Mutating a nanobody against a bacterial TusA family sulfurtransferase

The target, a bacterial sulfurtransferase of the TusA family: MADDNTFDLTGLKCPMPIVKLNKIMKTLAANDECTVTSDDPAFKPDVEAWCNKTGHALLHCIDDGGKIVAMIRKQD

The starting binder, a nanobody of 121 residues: EVQLVESGGGTVQPGGSLRLSCEVSGTISNIISMGWDRQAPGKQRELVATIDTDGGIAYADSVKGRFAISRDKDKNTVYLEMNNLKPEDTAVYYCDVDKATSDPGDADTSWGQGTQVTVSS

Computed backbone of the complex, before any changes:
């Protein structure tokens, strides 16, 4: 259950991690969560800006040695 | 407008394999990615696999290592090879495409009508 909405986006370069995240969000209901991993250095600032723009909650965003793990909750 | 027609679904035993196909037609020049989603009865639709036009690929962790997405650029067809199928893979599988907009964080998504995959003993 903990991994149902977890995606490995490593290997994708800007803007594709955000494009895929947007597609993932379209499959979620309000208050559902997803976890994505990216190795694109632009992903951390991009996901922060995207969540701020869309209103989705960025629950967790950690850069662990060049792998960025973000957990996002879909808002209404 | 774009049309998406899925095929290849069916009933298999656990451990079995299926190959889904999706033919994409109509206005295709602005497609930036294609993918597969699934929805089991009583559950929300989930993204299963996606491929971009440059060949970038992502999978849901629940299917990684078992499913493989590919496309045929010349035929505008996307495939999903499903191996080592489990009862929890039972769902309607939908083909999808994303089309470019001025904002990549807001790409326009279209879905097909779906094809049933059933994994049962």

The site spans a target helix bearing Met16, Val19, Lys20, Lys23 and Lys26, and a neighbouring strand from Thr6 to Asp8. The nanobody's binding loops, CDR1, CDR2 and CDR3, meet the helix, while its framework residues Leu47, Ala60, Asp61 and Lys64 meet the strand. Numbering is sequential along each chain and follows no antibody scheme.

All structures and binding outcomes here are computed, not measured. Each variant is made from and compared with the baseline, the best design so far, and every mutation is in the binder.

1. Glycine 35 in CDR1 only grazes target Lys23. Does mutating glycine 35 to lysine lose or gain affinity relative to the baseline? Prediction: It loses a great deal. The model finds no reliable way to dock this variant. A long, positive side chain probably crowds the space that glycine leaves open and repels the target lysine.

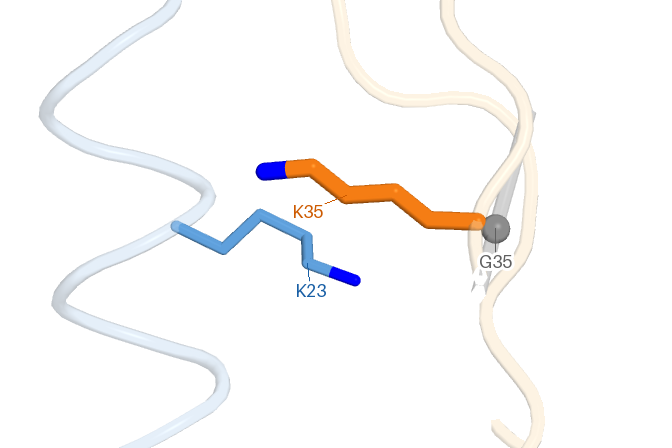
Glycine 35 to lysine near target Lys23, laid onto the earlier design's pose, with the old residue gray, the new one orange and target residues blue. Here and below, any dashes link polar atoms that lie close in one sampled model; the description keeps to bonds found in a majority of the models.

2. Methionine 34 in CDR1 also has little contact with target Lys23. If the binder carries methionine 34 to leucine, does binding get stronger? Prediction: No, it stays about the same. Leucine is just as marginal to the interface, so exchanging these hydrophobic side chains seems to change little that the target meets. The baseline keeps methionine.

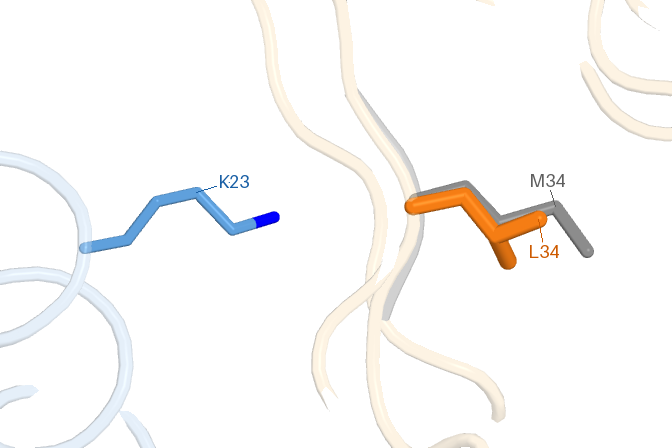
Methionine 34 to leucine, with target Lys23.

3. Serine 33 in CDR1 hydrogen-bonds to target Lys23. Is serine 33 to tyrosine likely to hurt the interaction? Prediction: Yes, severely. No dependable bound arrangement emerges. A plausible reading is that the small hydroxyl group of serine fits close against the helix, where an aromatic ring has too little room.

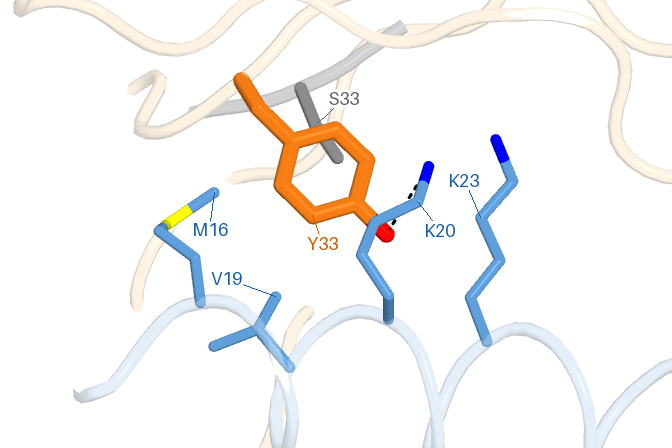
Serine 33 to tyrosine, with target Met16, Val19, Lys20 and Lys23.

4. Tyrosine 59 in CDR2 brushes target Thr6, Phe7 and Asp8. Does the tyrosine 59 to phenylalanine variant lose or gain affinity? Prediction: Neither, to any clear degree. Phenylalanine keeps the same faint contacts, suggesting that the hydroxyl matters little. Elsewhere, binder Thr50 settles against target Lys23 and binder Pro104 leaves target Pro15. The mutation is not kept.

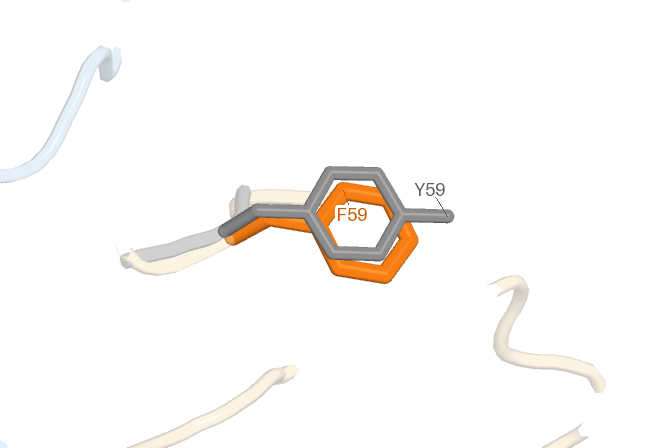
Tyrosine 59 to phenylalanine, with no target residue near enough to draw.

5. Isoleucine 51 in CDR2 just reaches target Lys20. Would isoleucine 51 to valine strengthen binding? Prediction: No, binding is much as before. Valine also skims that lysine, so the missing methyl group appears unimportant. Binder Glu46 comes near the similarly charged target Asp4, without an evident net cost. The starting design remains the baseline.

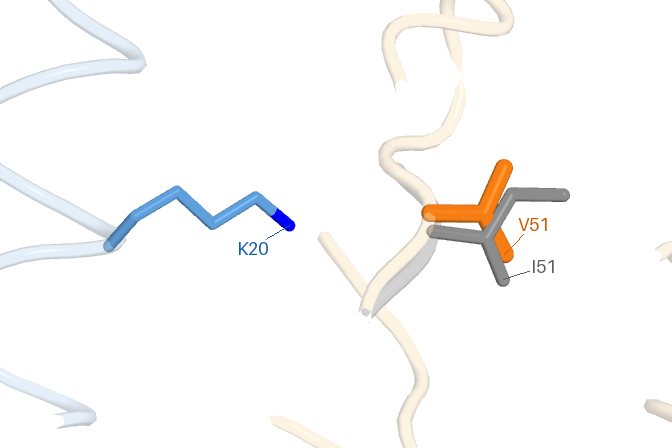
Isoleucine 51 to valine, with target Lys20.

6. Aspartate 52 in CDR2 rests against target Met16, and the backbone of glycine 105 in CDR3 hydrogen-bonds to target Trp50. Are aspartate 52 to valine and glycine 105 to tyrosine together likely to hurt the interaction? Prediction: No, they should help greatly, and both enter the baseline. Val52 keeps the contact with target Met16, while Tyr105 lies against target Pro15 and Ile18 and makes a backbone hydrogen bond to target Asn22. Binder Tyr59, Asp61 and Lys64 gain contacts with target Asp8, although some packing against target Val19 and Lys23 is lost. Valine plausibly suits methionine better than a charged group does, and tyrosine covers nonpolar surface, but neither mutation can be credited alone.

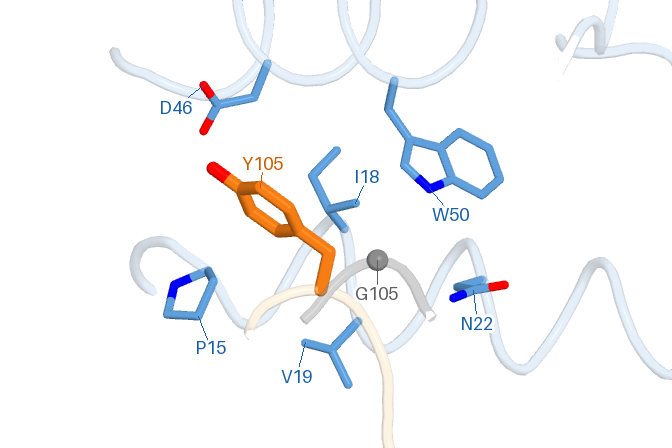
Glycine 105 to tyrosine, with target Pro15, Ile18, Val19, Asn22, Asp46 and Trp50.

7. Isoleucine 57 in CDR2 lightly touches target Thr10 and Leu12. Does isoleucine 57 to phenylalanine lose or gain affinity against the new baseline? Prediction: It loses affinity. The ring makes no firmer contact, and hydrogen bonds disappear between binder Gln44 and target Asp32 and between the backbone of binder Arg45 and target Thr27. Extra bulk beside this target loop may shift how the nanobody sits.

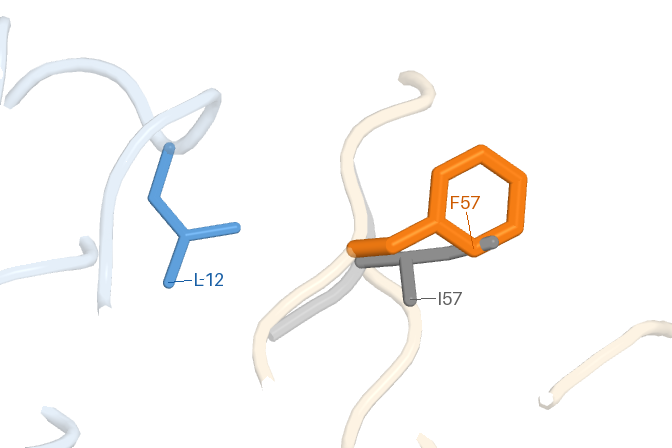
Isoleucine 57 to phenylalanine, with target Leu12.

8. Aspartate 54 in CDR2 makes only glancing contact with target Lys13. If the binder carries aspartate 54 to tryptophan, does binding get stronger? Prediction: No, it weakens. Tryptophan leans on target Met16, but binder Leu47 loses its packing against target Ile24, and binder Asp61 loses hydrogen bonds to target Thr6 and Asp8. The new hydrophobic contact seems a poor trade for the framework's hold.

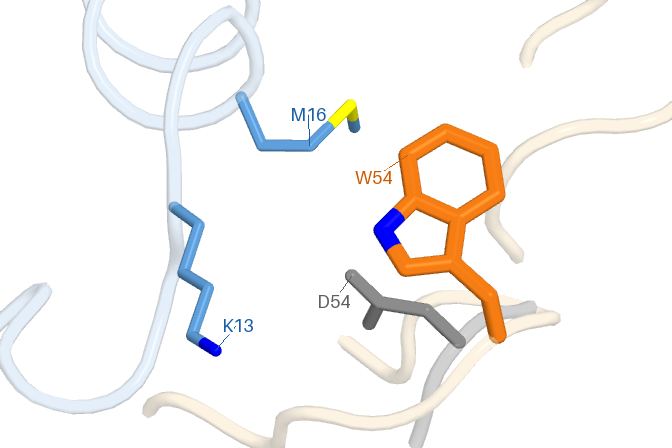
Aspartate 54 to tryptophan, with target Lys13 and Met16.

9. At the same position on the fringe of target Lys13, is aspartate 54 to tyrosine likely to hurt the interaction? Prediction: Yes, it likely does. Tyrosine finds no lasting partner. Binder Asp103 gains a salt bridge to target Lys53, but contacts with target Asp8, Ile24 and Thr27 are lost. Both aromatic replacements fare worse, so a small acidic residue may better suit this spot near a lysine.

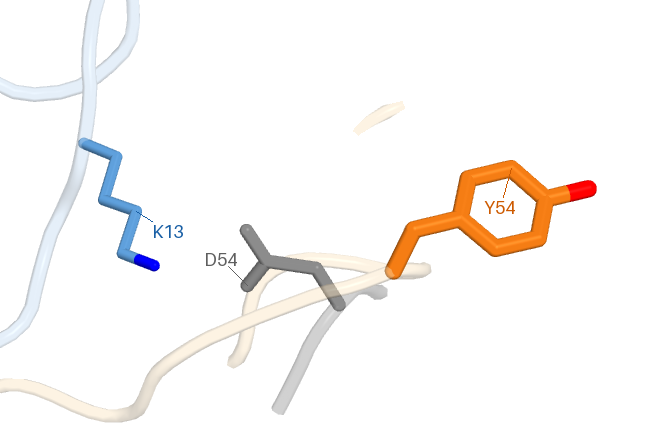
Aspartate 54 to tyrosine, with target Lys13.

10. In the current baseline, threonine 109 in CDR3 scarcely meets target Lys23. Does the threonine 109 to histidine variant lose or gain affinity? Prediction: It loses heavily. Histidine presses against target Lys23 and Lys26, and binder Trp111 also reaches the former. Meanwhile the backbone pairing of binder Tyr59 with target Asp8 goes, along with framework contacts to target Ile24 and Thr27. Accommodating the ring may pull the rest of the interface out of place.

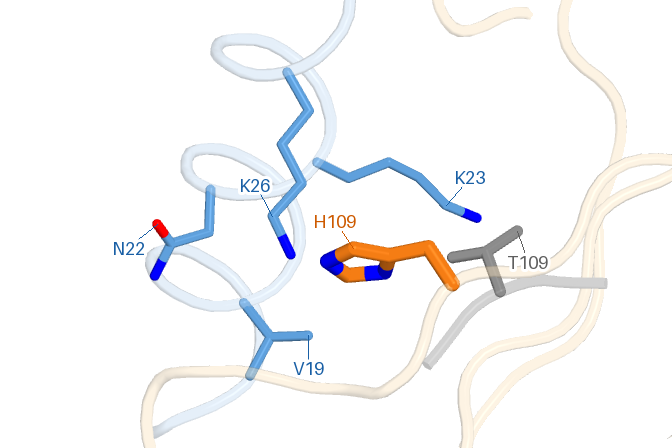
Threonine 109 to histidine, with target Val19, Asn22, Lys23 and Lys26.

11. Aspartate 54 grazes target Lys13, while aspartate 96 in CDR3 forms a salt bridge with target Lys23. Would aspartate 54 to proline plus aspartate 96 to arginine strengthen binding? Prediction: No, it would weaken sharply. The model cannot place the binder with confidence. Arginine puts a positive charge where an acid had paired with lysine, and proline may distort CDR2, but their effects cannot be separated.

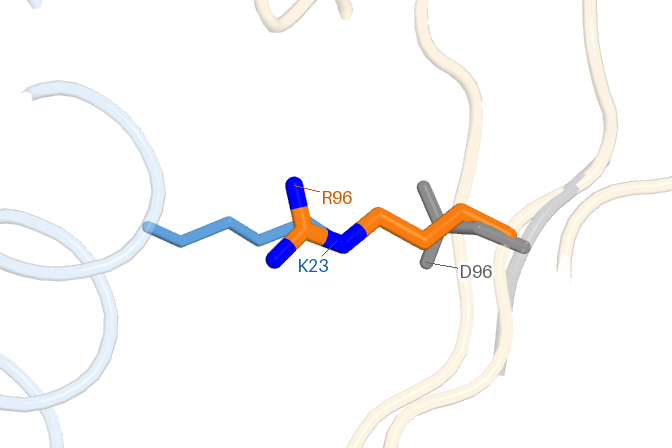
Aspartate 96 to arginine, laid onto the earlier design's pose, with target Lys23.

12. Aspartate 98 in CDR3 forms salt bridges with target Lys20 and Lys23 and lies against the latter. Is aspartate 98 to threonine likely to hurt the interaction? Prediction: Yes, badly. No convincing complex forms in the model. Threonine is similar in size but neutral, which suggests that the negative charge between the two lysines is what matters here.

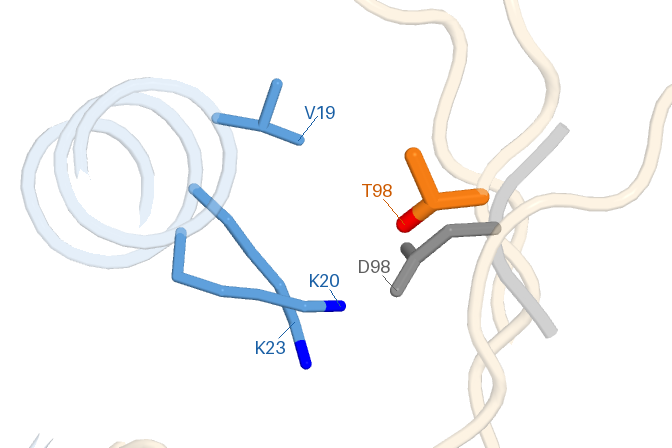
Aspartate 98 to threonine, with target Val19, Lys20 and Lys23.

13. Threonine 109 has only its light contact with target Lys23. Does threonine 109 to proline lose or gain affinity? Prediction: It loses by a wide margin. Proline and binder Asp96 both pack against that lysine, but framework contacts with target Thr6, Phe7 and Thr27 disappear. Proline's constrained backbone may reshape the end of CDR3. As with histidine, closer local packing comes with losses along the target strand.

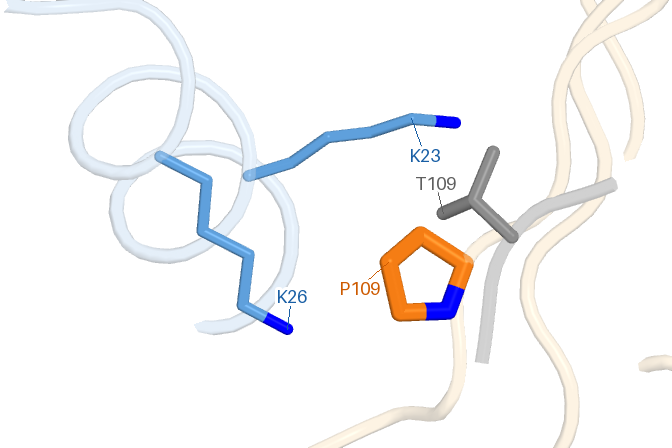
Threonine 109 to proline, with target Lys23 and Lys26.

14. Valine 52 sits against target Met16, while aspartate 106 in CDR3 hydrogen-bonds to target Asn22 and forms a salt bridge with target Lys26. With valine 52 to proline and aspartate 106 to leucine, does binding get stronger? Prediction: No, it gets much weaker. Proline contacts target Leu12 and Met16, and leucine rests on target Asn22 without either polar bond. Binder Asp103 gains a salt bridge to target Lys53, but framework contacts with target Ile24, Thr27 and Asp32 go. The lost charge pair, a strained CDR2, or both could be responsible.

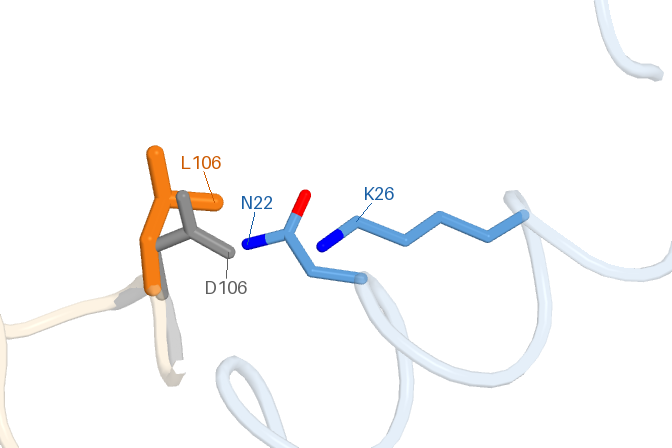
Aspartate 106 to leucine, with target Asn22 and Lys26.

15. Isoleucine 57 skims target Thr10 and Leu12, and aspartate 98 bridges target Lys20 and Lys23. Are isoleucine 57 to glutamate and aspartate 98 to tryptophan likely to hurt the interaction? Prediction: Yes, greatly. The binder's placement becomes uncertain. Losing the acid at 98 could be enough, judging by variant 12, so this says little about glutamate at 57.

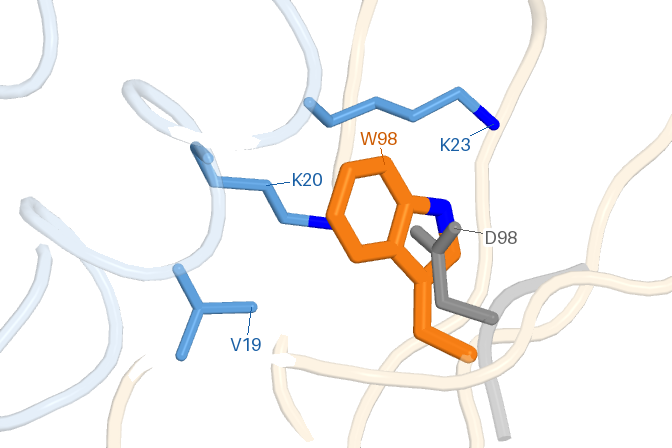
Aspartate 98 to tryptophan, with target Val19, Lys20 and Lys23.

16. Isoleucine 57 lies just within reach of target Thr10 and Leu12. Does isoleucine 57 to threonine lose or gain affinity? Prediction: It gains affinity, and the mutation joins the baseline. Threonine touches the same residues just as lightly, and the backbone hydrogen bond from binder Arg45 to target Thr27 is lost, so the contacts do not explain the gain. A smaller, polar side chain may simply suit this edge of the interface.

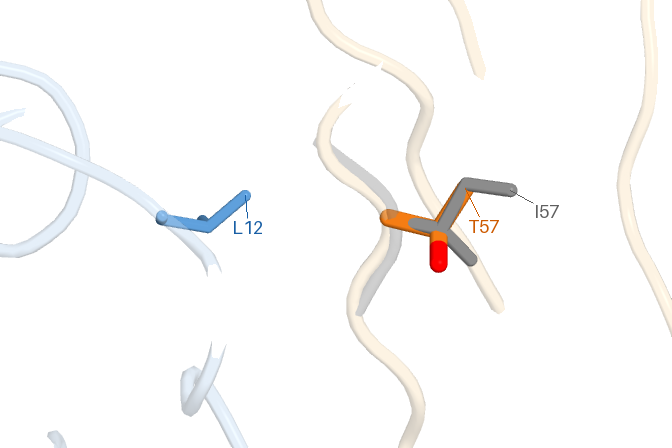
Isoleucine 57 to threonine, with target Leu12.

17. Serine 33 now hydrogen-bonds to target Lys20, and glycine 56 in CDR2 brushes target Gly11 and Leu12. Would serine 33 to tyrosine with glycine 56 to valine strengthen binding? Prediction: No, it would be far weaker. The model settles on no trustworthy arrangement. This echoes the tyrosine alone in variant 3, making crowding at 33 a likely cause and leaving valine's effect unknown.

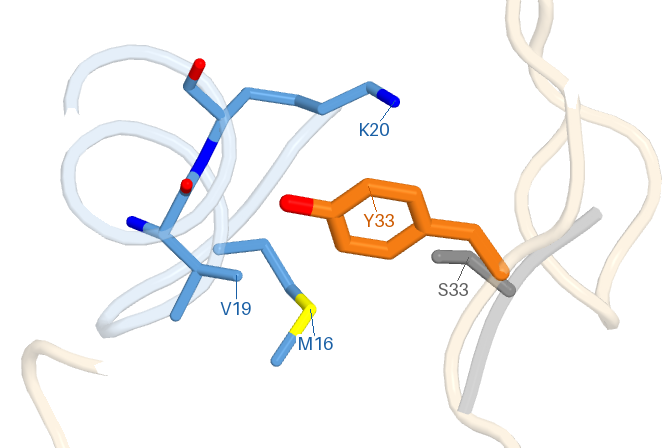
Serine 33 to tyrosine, with target Met16, Val19 and Lys20.

18. Valine 52 makes a hydrophobic contact with target Met16. Is valine 52 to tyrosine likely to hurt the interaction? Prediction: Yes, very much. The variant has no well-defined position on the target. The space beside the methionine probably accepts a compact side chain but not a large ring.

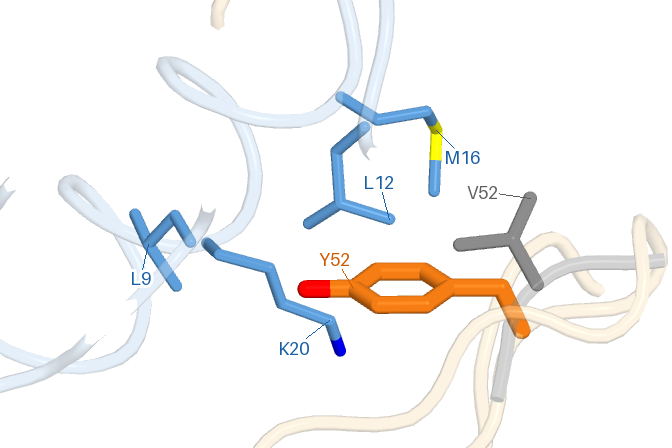
Valine 52 to tyrosine, with target Leu9, Leu12, Met16 and Lys20.

19. Threonine 50 in CDR2 lies against target Lys20 and hydrogen-bonds to it. Does threonine 50 to aspartate lose or gain affinity? Prediction: It gains affinity and is carried forward. Aspartate keeps the packing and forms salt bridges with both target Lys20 and Lys23. Binder Asp61 also gains contact with target Phe7, while binder Ala58 loses its packing against target Leu9 and Leu12. Another acid facing the paired lysines probably outweighs that loss.

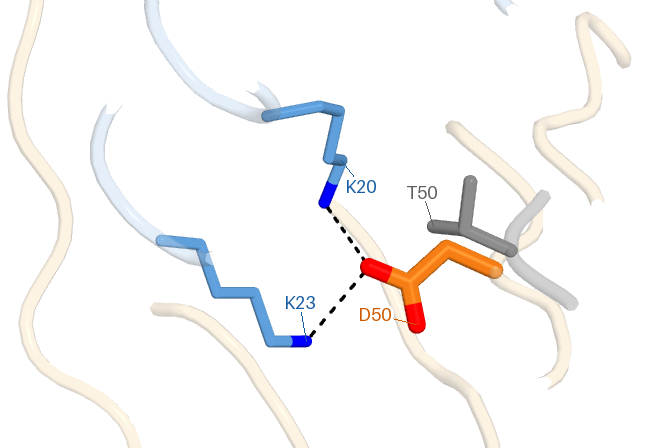
Threonine 50 to aspartate, with target Lys20 and Lys23.

The best design overall is variant 19: EVQLVESGGGTVQPGGSLRLSCEVSGTISNIISMGWDRQAPGKQRELVADIVTDGGTAYADSVKGRFAISRDKDKNTVYLEMNNLKPEDTAVYYCDVDKATSDPYDADTSWGQGTQVTVSS

It combines threonine 50 to aspartate, aspartate 52 to valine, isoleucine 57 to threonine and glycine 105 to tyrosine. It is predicted to bind far better than the starting design, and its interface is modelled with confidence.

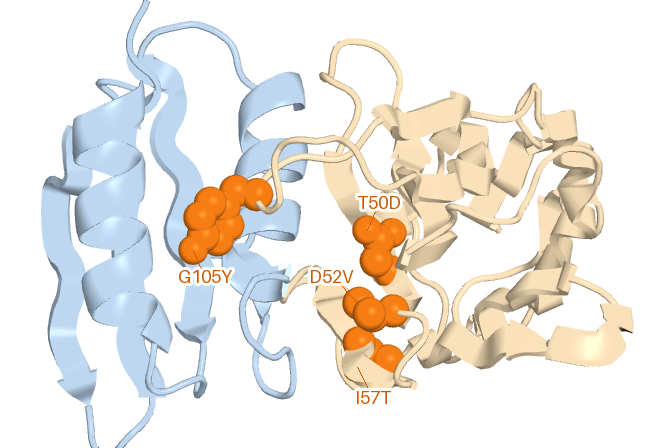
The whole final complex, with the target pale blue, the binder pale orange and the side chains that differ from the start as orange spheres.

What does this target want from a binder? The predictions favor short acidic side chains around the lysines of its helix. Binder Asp50 and Asp98 pair with target Lys20 and Lys23, binder Asp96 with target Lys23, and binder Asp106 with target Lys26. Single mutations support the acids at 50 and 98, whereas the evidence at 96 and 106 comes from paired changes.

Beside these charges, the predictions favor nonpolar cover for the start of the helix: a compact binder Val52 on target Met16 and an aromatic binder Tyr105 over target Pro15 and Ile18, a benefit seen only for the two together. Small polar residues are preferred at binder positions 33, 54, 57 and 109. The modelled interface also relies on binder Leu47 against target Phe7 and Ile24, and on backbone hydrogen bonds from binder Tyr59 and Asp61 to the target strand.

The predictions disfavor positive charge facing target Lys23, removal of binder Asp98, large rings at binder positions 33, 52, 54 and 57, and histidine or proline at 109. Added local packing is no guarantee of better predicted binding, especially when the contacts of the framework and the target strand loosen along with it.